Engineer: The target is an HPt domain-containing protein from Bacteroidota: MKTDLTYLKNMSAGNKELVVEMIGIFKTQVEEFVEDMNHLYDTQQYEALGKLAHKAKSSISIMGLNDLATELKSFENMAKAGIEPEKYPAFIARFREETAEAVDELEEVSNNIDIYF

The starting binder is a nanobody: DVQLVESGGGLVQAGGSLRVSCAASGRTFTIKTMGWFRQAPGKEREFVAAILWSSGDTYYADSVKGRFTISRDSAKNTVYLQMNSLKPEDTAVYYCAASRYDLRYSYRLQDLYNYWGQGTQVTVSS

In silico complex, binder last:
């Protein structure tokens, strides 16, 4: 699995409803992040884009997407410095793809919560 | 796009009462949960109370249950924290927080709150 449930298992302490709620929130969050990242790029607000990448890193890390979190850290630094903005759309597209795959995994977890928790 | 401003903090003697307020302005229609957190010097910020905006359901940390009451005034986009039977260990900076999410189970998790106030100091003398 691309996701890692260790944090959710530890934090939830057996509360399955909490886990299902957090998965639902994550699904909404990634949609908002993608929309906002595209907007900030389109309006050339690169420092704000870097700050948004920083916020997204927290949500991504909760779901154990450690490789994507590392990529977000690099993107955050690049965007805050305004370096190589021609590369930003490819990163945003990859973020969208990776988080869509993660959401698919987490929907399976949510729909079968008793198997995973 | 949402601003939160706390007020009503101060110095009070142990056993006393104090009410703090939090006024929300800006895009307040996006708010679905409001809460109070507190941070004592040298300690982690901790959950105090939350209220779900639509249902009015309230939740409390065990340490304050029965002593504190969270309430809302929807017309003023304001939440209140009534603090009774105050103890020195209640001394902290109290932060108002708001979330765009309906936190039915996860209301204790500060990372799910999108907006934060500047904090108001509450000091309880022994």
């Amino acid at each position: 699995m691309k996701t890692d449930l260790t944090y959710l298992k530890n934090m939830s302490a057996g509360n399955k409803e909490l886990v299902v709620e957090m998965i639902g929130i994550f699904k909404t969050q990634v949609e908002e992040f993608v929309e906002d990242m595209n907007h900030l790029y389109d309006t050339q607000q690169y420092e704000a884009l870097g700050k948004l990448a920083h916020k997204a890193k927290s949500s991504i890390s909760i779901m154990g997407l450690n490789d994507l979190a590392t990529e977000l850290k690099s993107f955050e630094n690049m965007a805050k410095a305004g370096i190589e903005p021609e590369k930003y759309p490819a990163f945003i597209a990859r973020f969208r793809e990776e988080t869509a795959e993660a959401v698919d995994e987490l929907e399976e977890v949510s729909n079968n919560i008793d198997i995973y928790f | 796009d949402v601003q939160l401003v706390e007020s009503g903090g101060g110095l009070v003697q142990a056993g006393g009462s104090l009410r703090v307020s939090c006024a929300a302005s800006g895009r307040t229609f996006t708010i679905k949960t409001m809460g109070w957190f507190r941070q004592a010097p040298g300690k982690e910020r901790e959950f105090v109370a939350a209220i779900l905006w639509s249902s009015g359901d309230t939740y409390y940390a065990d340490s304050v249950k029965g002593r504190f009451t969270i309430s809302r005034d929807s017309a003023k986009n304001t939440v209140y924290l009534q603090m009774n039977s105050l103890k020195p260990e209640d001394t902290a900076v109290y932060y108002c927080a708001a979330s765009r999410y309906d936190l039915r189970y996860s209301y204790r998790l500060q990372d799910l709150y999108n907006y934060w106030g500047q904090g108001t100091q509450v000091t309880v003398s022994s």

Where do they meet?

Analyst: All structures and outcomes here are computed, not measured. Numbering is sequential along each chain; every residue mentioned from 100 upward is in the binder's CDR3 loop, and every lower number is the target's.

The loop lies against target helices. Arg100 forms a salt bridge with Glu32, while Tyr101 hydrogen-bonds to Glu32 and rests on Ile25, Thr28 and Gln29. Arg104, Tyr105 and Ser106 make backbone hydrogen bonds to Glu21, and Ser106 adds a side-chain bond. Tyr105 lies against Glu17, Leu18 and Glu21, Leu109 against Met11 and Met22, and Leu112 against Ile25. Each step is compared with the reference, the best design so far.

Engineer: What does Arg100Lys + Leu103Tyr do?

Analyst: It is predicted to weaken binding greatly. Lys100 keeps the Glu32 salt bridge. Leu103 only grazed Glu21 and Ile25, whereas Tyr103 settles on Ile25, and Leu112 shifts from Ile25 to Met22. The ring may crowd the loop, but neither substitution is isolated.

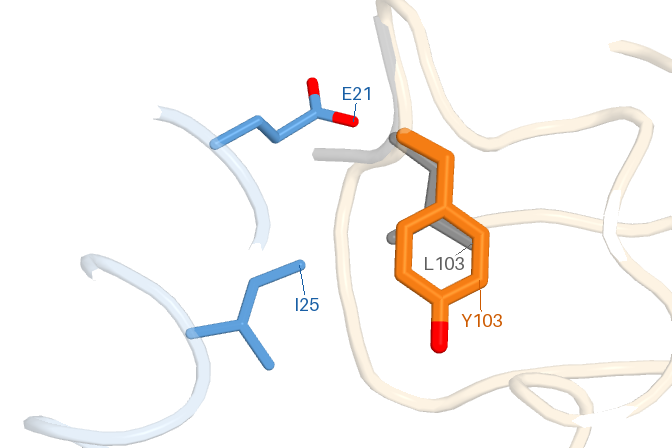
Leu103Tyr near Glu21 and Ile25, with the old side chain gray, the new one orange and target residues blue. Dashes in these pictures mark polar contacts in a single prediction; some don't hold up in repeat predictions, and the text doesn't count them.

Engineer: And Asp111Glu + Leu112Phe?

Analyst: This is expected to be a stronger binder, and it becomes the reference. Asp111 hardly reached Ser58; the longer Glu111 lies against Ser58 and Ile62 and makes a backbone hydrogen bond to Gln29. Phe112 covers Met22 and Gln29 as well as Ile25. Both plausibly fill space that was left open.

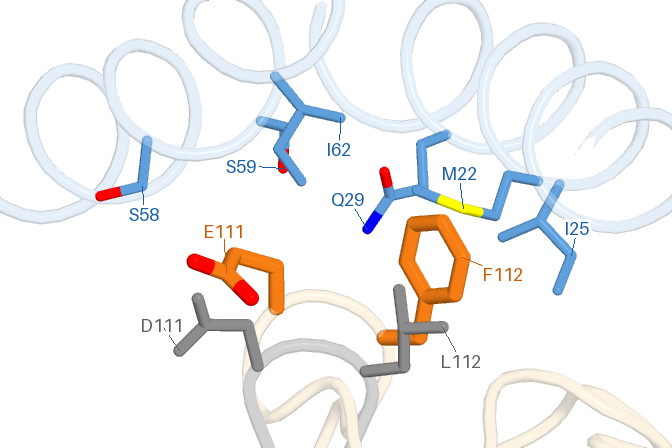
Asp111Glu + Leu112Phe beside Met22, Ile25, Gln29, Ser58 and Ile62.

Engineer: What about Arg100Ile + Phe112Pro?

Analyst: The pair is computed to be highly unfavorable, with no reliable bound arrangement. Isoleucine cannot form the Glu32 salt bridge, and proline replaces a broad ring while constraining the backbone. Either could be responsible.

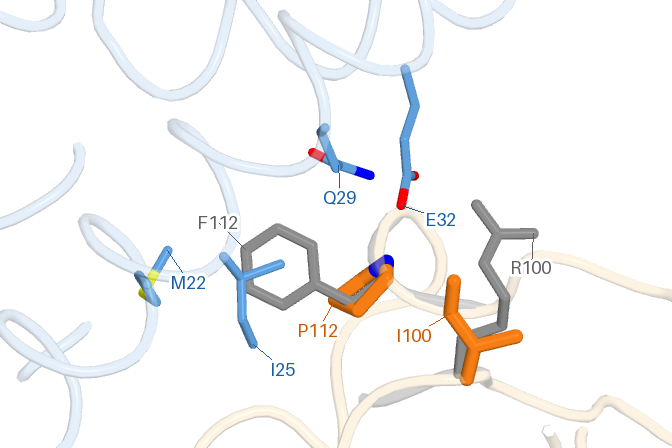
Arg100Ile + Phe112Pro overlaid on the reference pose, with Met22, Ile25, Gln29 and Glu32.

Engineer: How does Arg100Ala + Tyr101Phe fare?

Analyst: It is predicted to impair binding severely, and the binder's placement is uncertain. The charge and the hydroxyl that engaged Glu32 both disappear, probably leaving that end of the loop unanchored.

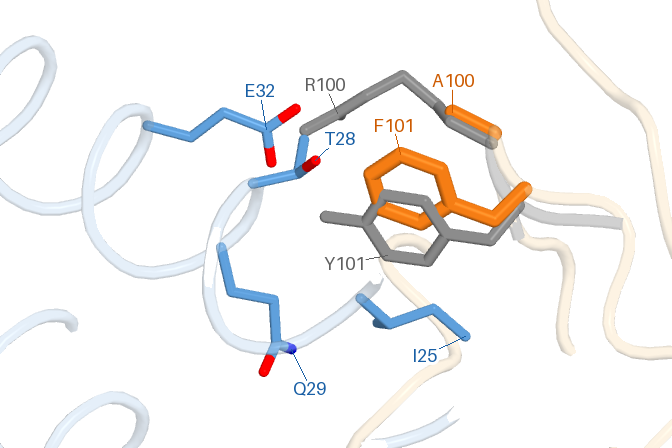
Arg100Ala + Tyr101Phe overlaid on the reference pose, with Ile25, Thr28, Gln29 and Glu32.

Engineer: And Tyr101Gln + Ser106Thr?

Analyst: A much weaker binder is expected. Thr106 preserves both bonds to Glu21, but Gln101 touches only Ile25, giving up Thr28, Gln29 and the Glu32 bond. Leu109 also loses Met22, and Glu111 loses Ser58 and Ile62. The missing tyrosine is a likely contributor, though threonine may share the blame.

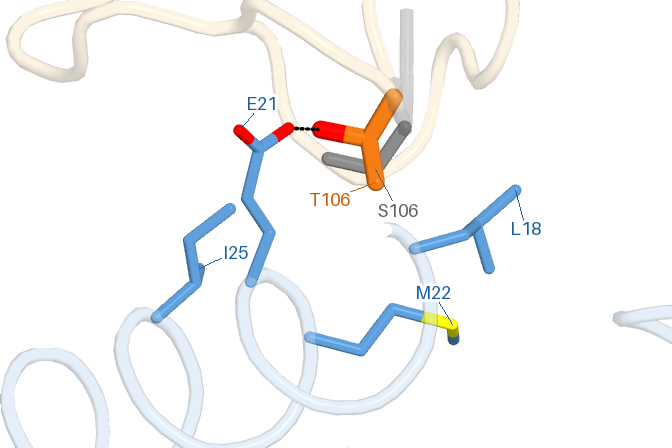
Ser106Thr beside Leu18, Glu21, Met22 and Ile25.

Engineer: What does Tyr101Asn do alone?

Analyst: It is predicted to weaken binding. Asn101 keeps only Ile25, and a new hydrogen bond from Tyr105 to Glu17 does not compensate. Asparagine seems too short to span the helix surface and reach Glu32.

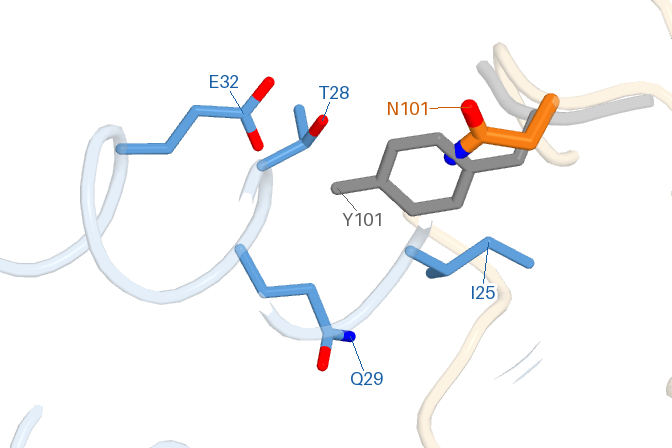
Tyr101Asn beside Ile25, Thr28, Gln29 and Glu32.

Engineer: And Ser106Tyr?

Analyst: That is computed to be strongly unfavorable, leaving no trustworthy pose. Serine bonds to Glu21 through both backbone and side chain, and such a close approach probably leaves no room for a ring.

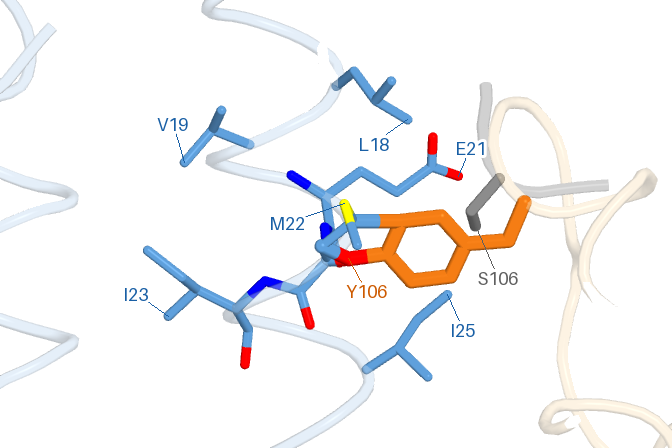
Ser106Tyr near Leu18, Glu21, Met22 and Ile25.

Engineer: What happens with Ser106Lys + Glu111Gly?

Analyst: The combination is predicted to impair binding greatly, with no dependable placement. Lysine might complement Glu21 in charge, but is far longer than serine. Glycine removes the side chain that met Ser58 and Ile62. Their effects cannot be separated.

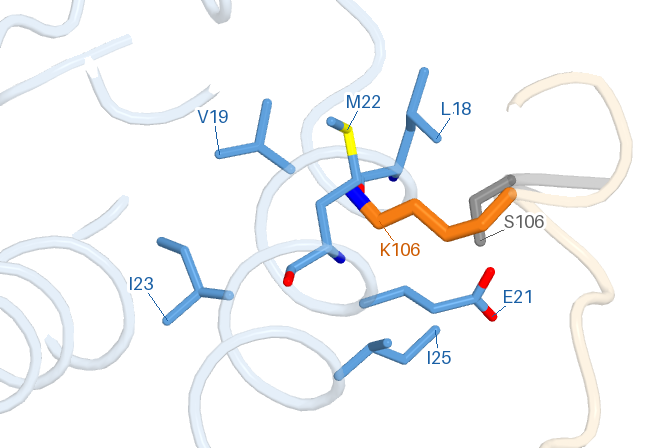
Ser106Lys overlaid on the reference pose, with Leu18, Glu21, Met22 and Ile25.

Engineer: And Glu111Thr + Phe112Gln?

Analyst: This is expected to be a far weaker binder, and its position on the target is unresolved. Threonine shortens the reach toward Ser58 and Ile62, while polar glutamine is presumably a poor replacement for the ring on Met22 and Ile25.

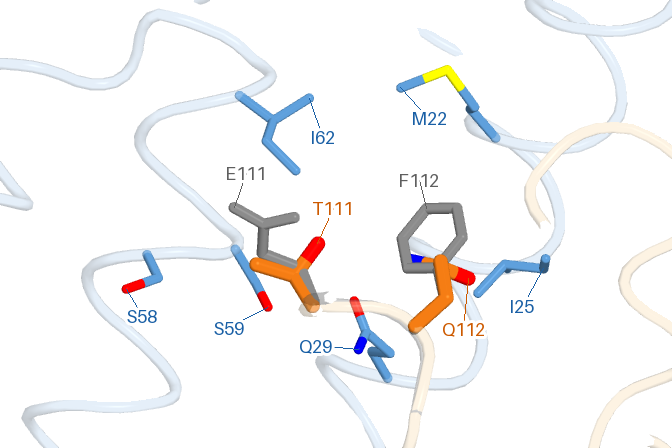
Glu111Thr + Phe112Gln overlaid on the reference pose, with Met22, Ile25, Gln29, Ser58 and Ile62.

Engineer: How about Tyr101Lys + Tyr105Phe?

Analyst: Together they are predicted to weaken binding sharply. Phe105 reproduces the tyrosine's contacts. Lys101 rests on Ile25 and Thr28 but loses Gln29 and, despite its positive charge, makes no bond to Glu32. That points toward position 101 without proving it.

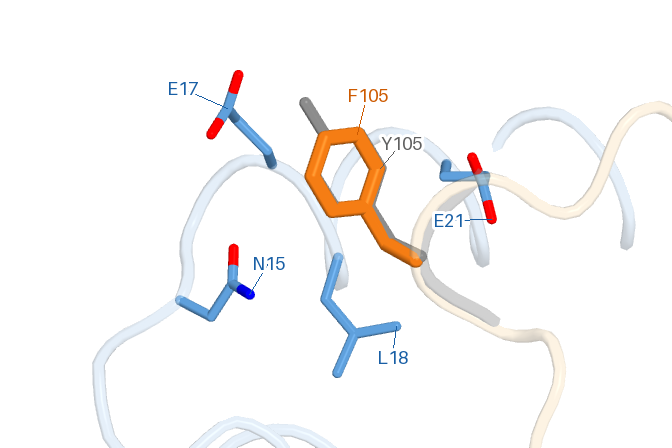
Tyr105Phe beside Glu17, Leu18 and Glu21.

Engineer: And Tyr105Arg?

Analyst: It is predicted to improve binding, and is carried into the reference. Arg105 retains the tyrosine's contact with Glu17 and Leu18 and its backbone bond to Glu21, and adds salt bridges to both glutamates. A long, positive side chain appears to suit this acidic patch.

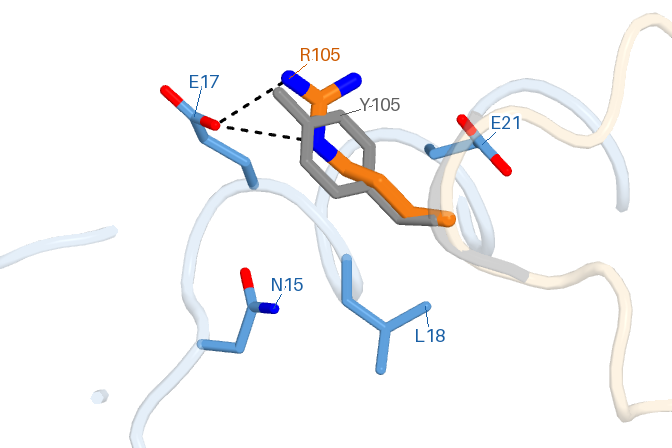
Tyr105Arg beside Glu17, Leu18 and Glu21.

Engineer: What does Arg100Asn + Arg105Tyr do?

Analyst: It is computed to be very unfavorable. Asn100 holds no stable contact with the target, Tyr105 gives up the salt bridges to Glu17 and Glu21, and Glu111 slips off Ser58. Losing charge pairing at both ends of the site probably accounts for it.

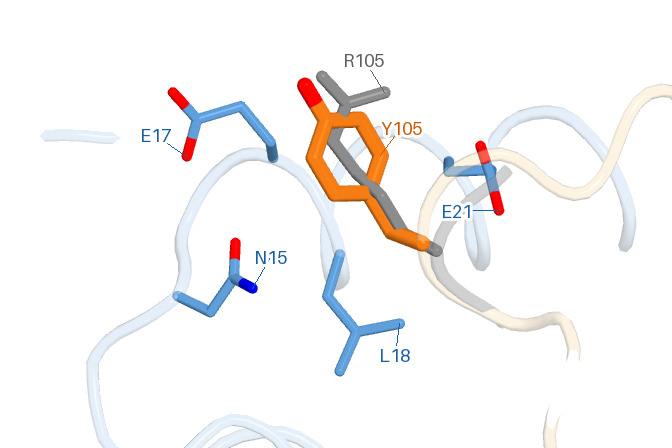
Arg105Tyr beside Glu17, Leu18 and Glu21.

Engineer: And Arg100Ile + Arg105Thr?

Analyst: A considerably weaker binder is expected. Ile100 merely brushes Glu32. Thr105 still touches Glu17 and Leu18 and hydrogen-bonds to Glu21, but the salt bridges are gone. Glu111 gains a bond to Tyr7 while losing Gln29 and Ser58, and Phe112 also loses Gln29. The neutral replacements seem to unsettle the wider loop.

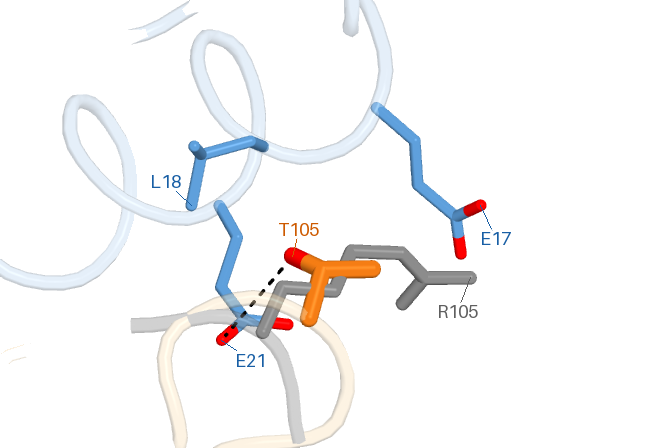
Arg105Thr beside Glu17, Leu18 and Glu21.

Engineer: What about Leu103Tyr by itself?

Analyst: It is predicted to impair binding heavily, and no convincing pose emerges. Leucine scarcely touches Glu21 and Ile25, so lost contacts explain little. The ring may crowd the helix or distort the loop, which would also fit the first step.

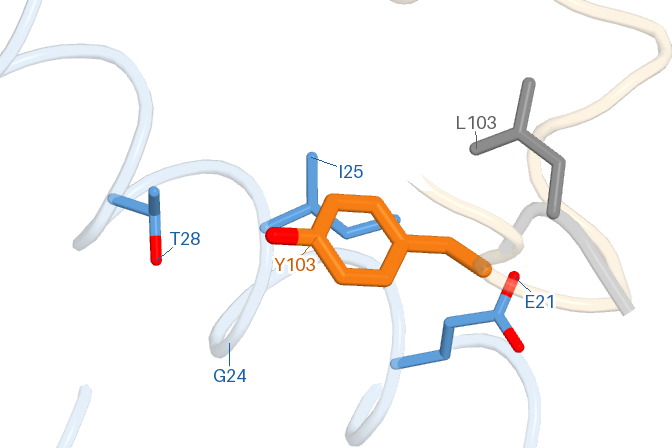
Leu103Tyr overlaid on the reference pose, with Glu21, Gly24, Ile25 and Thr28.

Engineer: And Arg100Lys + Asp102Pro?

Analyst: This is computed to be strongly unfavorable. Lys100 keeps the Glu32 salt bridge, and Pro102, like the aspartate, only skims Glu21. The contacts do not explain the loss; proline may strain the loop, or lysine may be a poorer anchor.

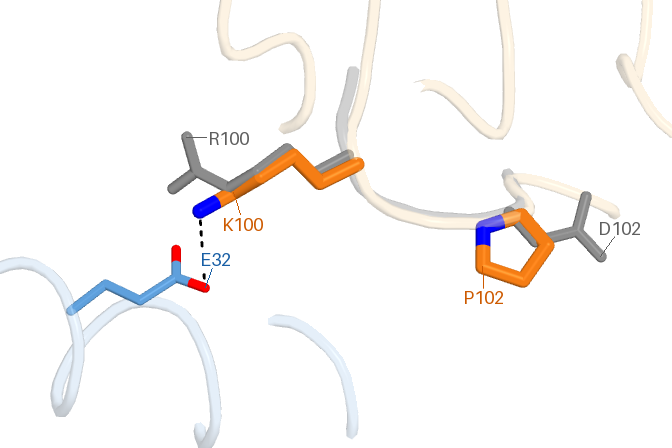
Arg100Lys + Asp102Pro, with Glu32 drawn.

Engineer: How does Phe112Leu compare?

Analyst: It is expected to be a weaker binder. Leu112 holds Ile25 but loses Met22 and Gln29, and neighboring Glu111 loses Ser58 and its backbone bond to Gln29. The ring apparently both covers more surface and helps position its neighbor.

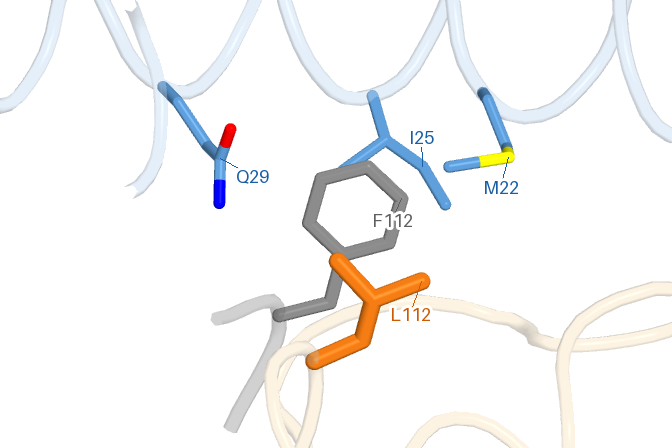
Phe112Leu beside Met22, Ile25 and Gln29.

Engineer: And Glu111Asp?

Analyst: It is predicted to weaken binding greatly. Asp111 has the same charge but is one methylene shorter, and makes only glancing contact with Gln29, Ser58 and Ile62. Charge alone seems insufficient; the side chain has to fit against this surface.

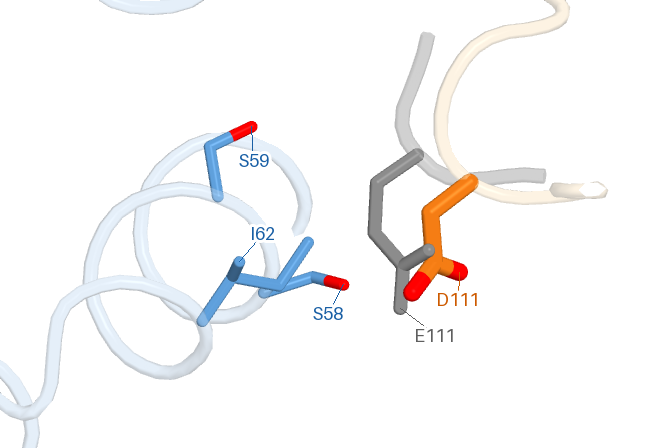
Glu111Asp beside Ser58, Ser59 and Ile62.

Engineer: What about Arg104His + Glu111Thr?

Analyst: The pair is computed to be unfavorable. His104 preserves the backbone bond to Glu21. Thr111 keeps Ile62 and the backbone bond to Gln29, but trades contact with Ser58 for a hydrogen bond to Ser59. Threonine may partly stand in for glutamate, though the loss cannot be assigned to either substitution.

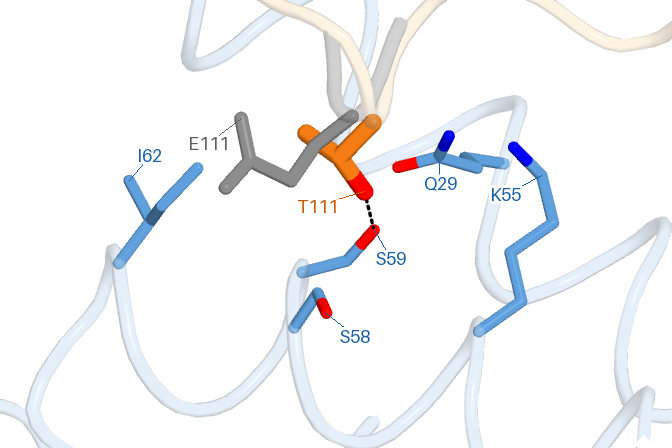
Glu111Thr beside Gln29, Ser58, Ser59 and Ile62.

Engineer: Which design is best overall?

Analyst: The one carrying Tyr105Arg + Asp111Glu + Leu112Phe. It is expected to be a stronger binder than the start, and its interface is predicted with confidence. Its sequence is: DVQLVESGGGLVQAGGSLRVSCAASGRTFTIKTMGWFRQAPGKEREFVAAILWSSGDTYYADSVKGRFTISRDSAKNTVYLQMNSLKPEDTAVYYCAASRYDLRRSYRLQEFYNYWGQGTQVTVSS

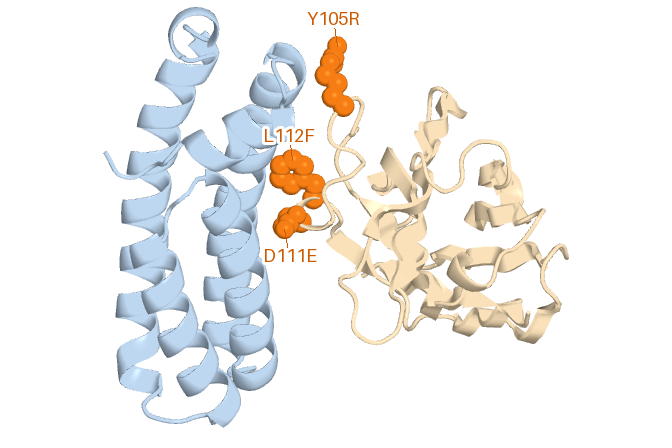
The whole final complex, with the target pale blue, the binder pale orange and the side chains that differ from the start as orange spheres.

Engineer: What does this target want from a binder?

Analyst: The predictions favor positive charge at both ends of the site: Arg105 for Glu17 and Glu21, and Arg100 for Glu32, although position 100 is never changed alone. They favor Tyr101, whose ring lies on Ile25 while its hydroxyl reaches Glu32, and a small Ser106, which joins the backbone at 104 and 105 in holding Glu21. On the nonpolar surface, Leu109 meets Met11 and Met22, the preferred Phe112 spans Met22 and Ile25, and Glu111 has the length to lie against Ser58 and Ile62.

They argue against tyrosine at 103 or 106, smaller side chains at 101 or 112, aspartate at 111, and removing the salt bridges. Even a position with little target contact, or a substitution that keeps the charge, can carry a large predicted cost.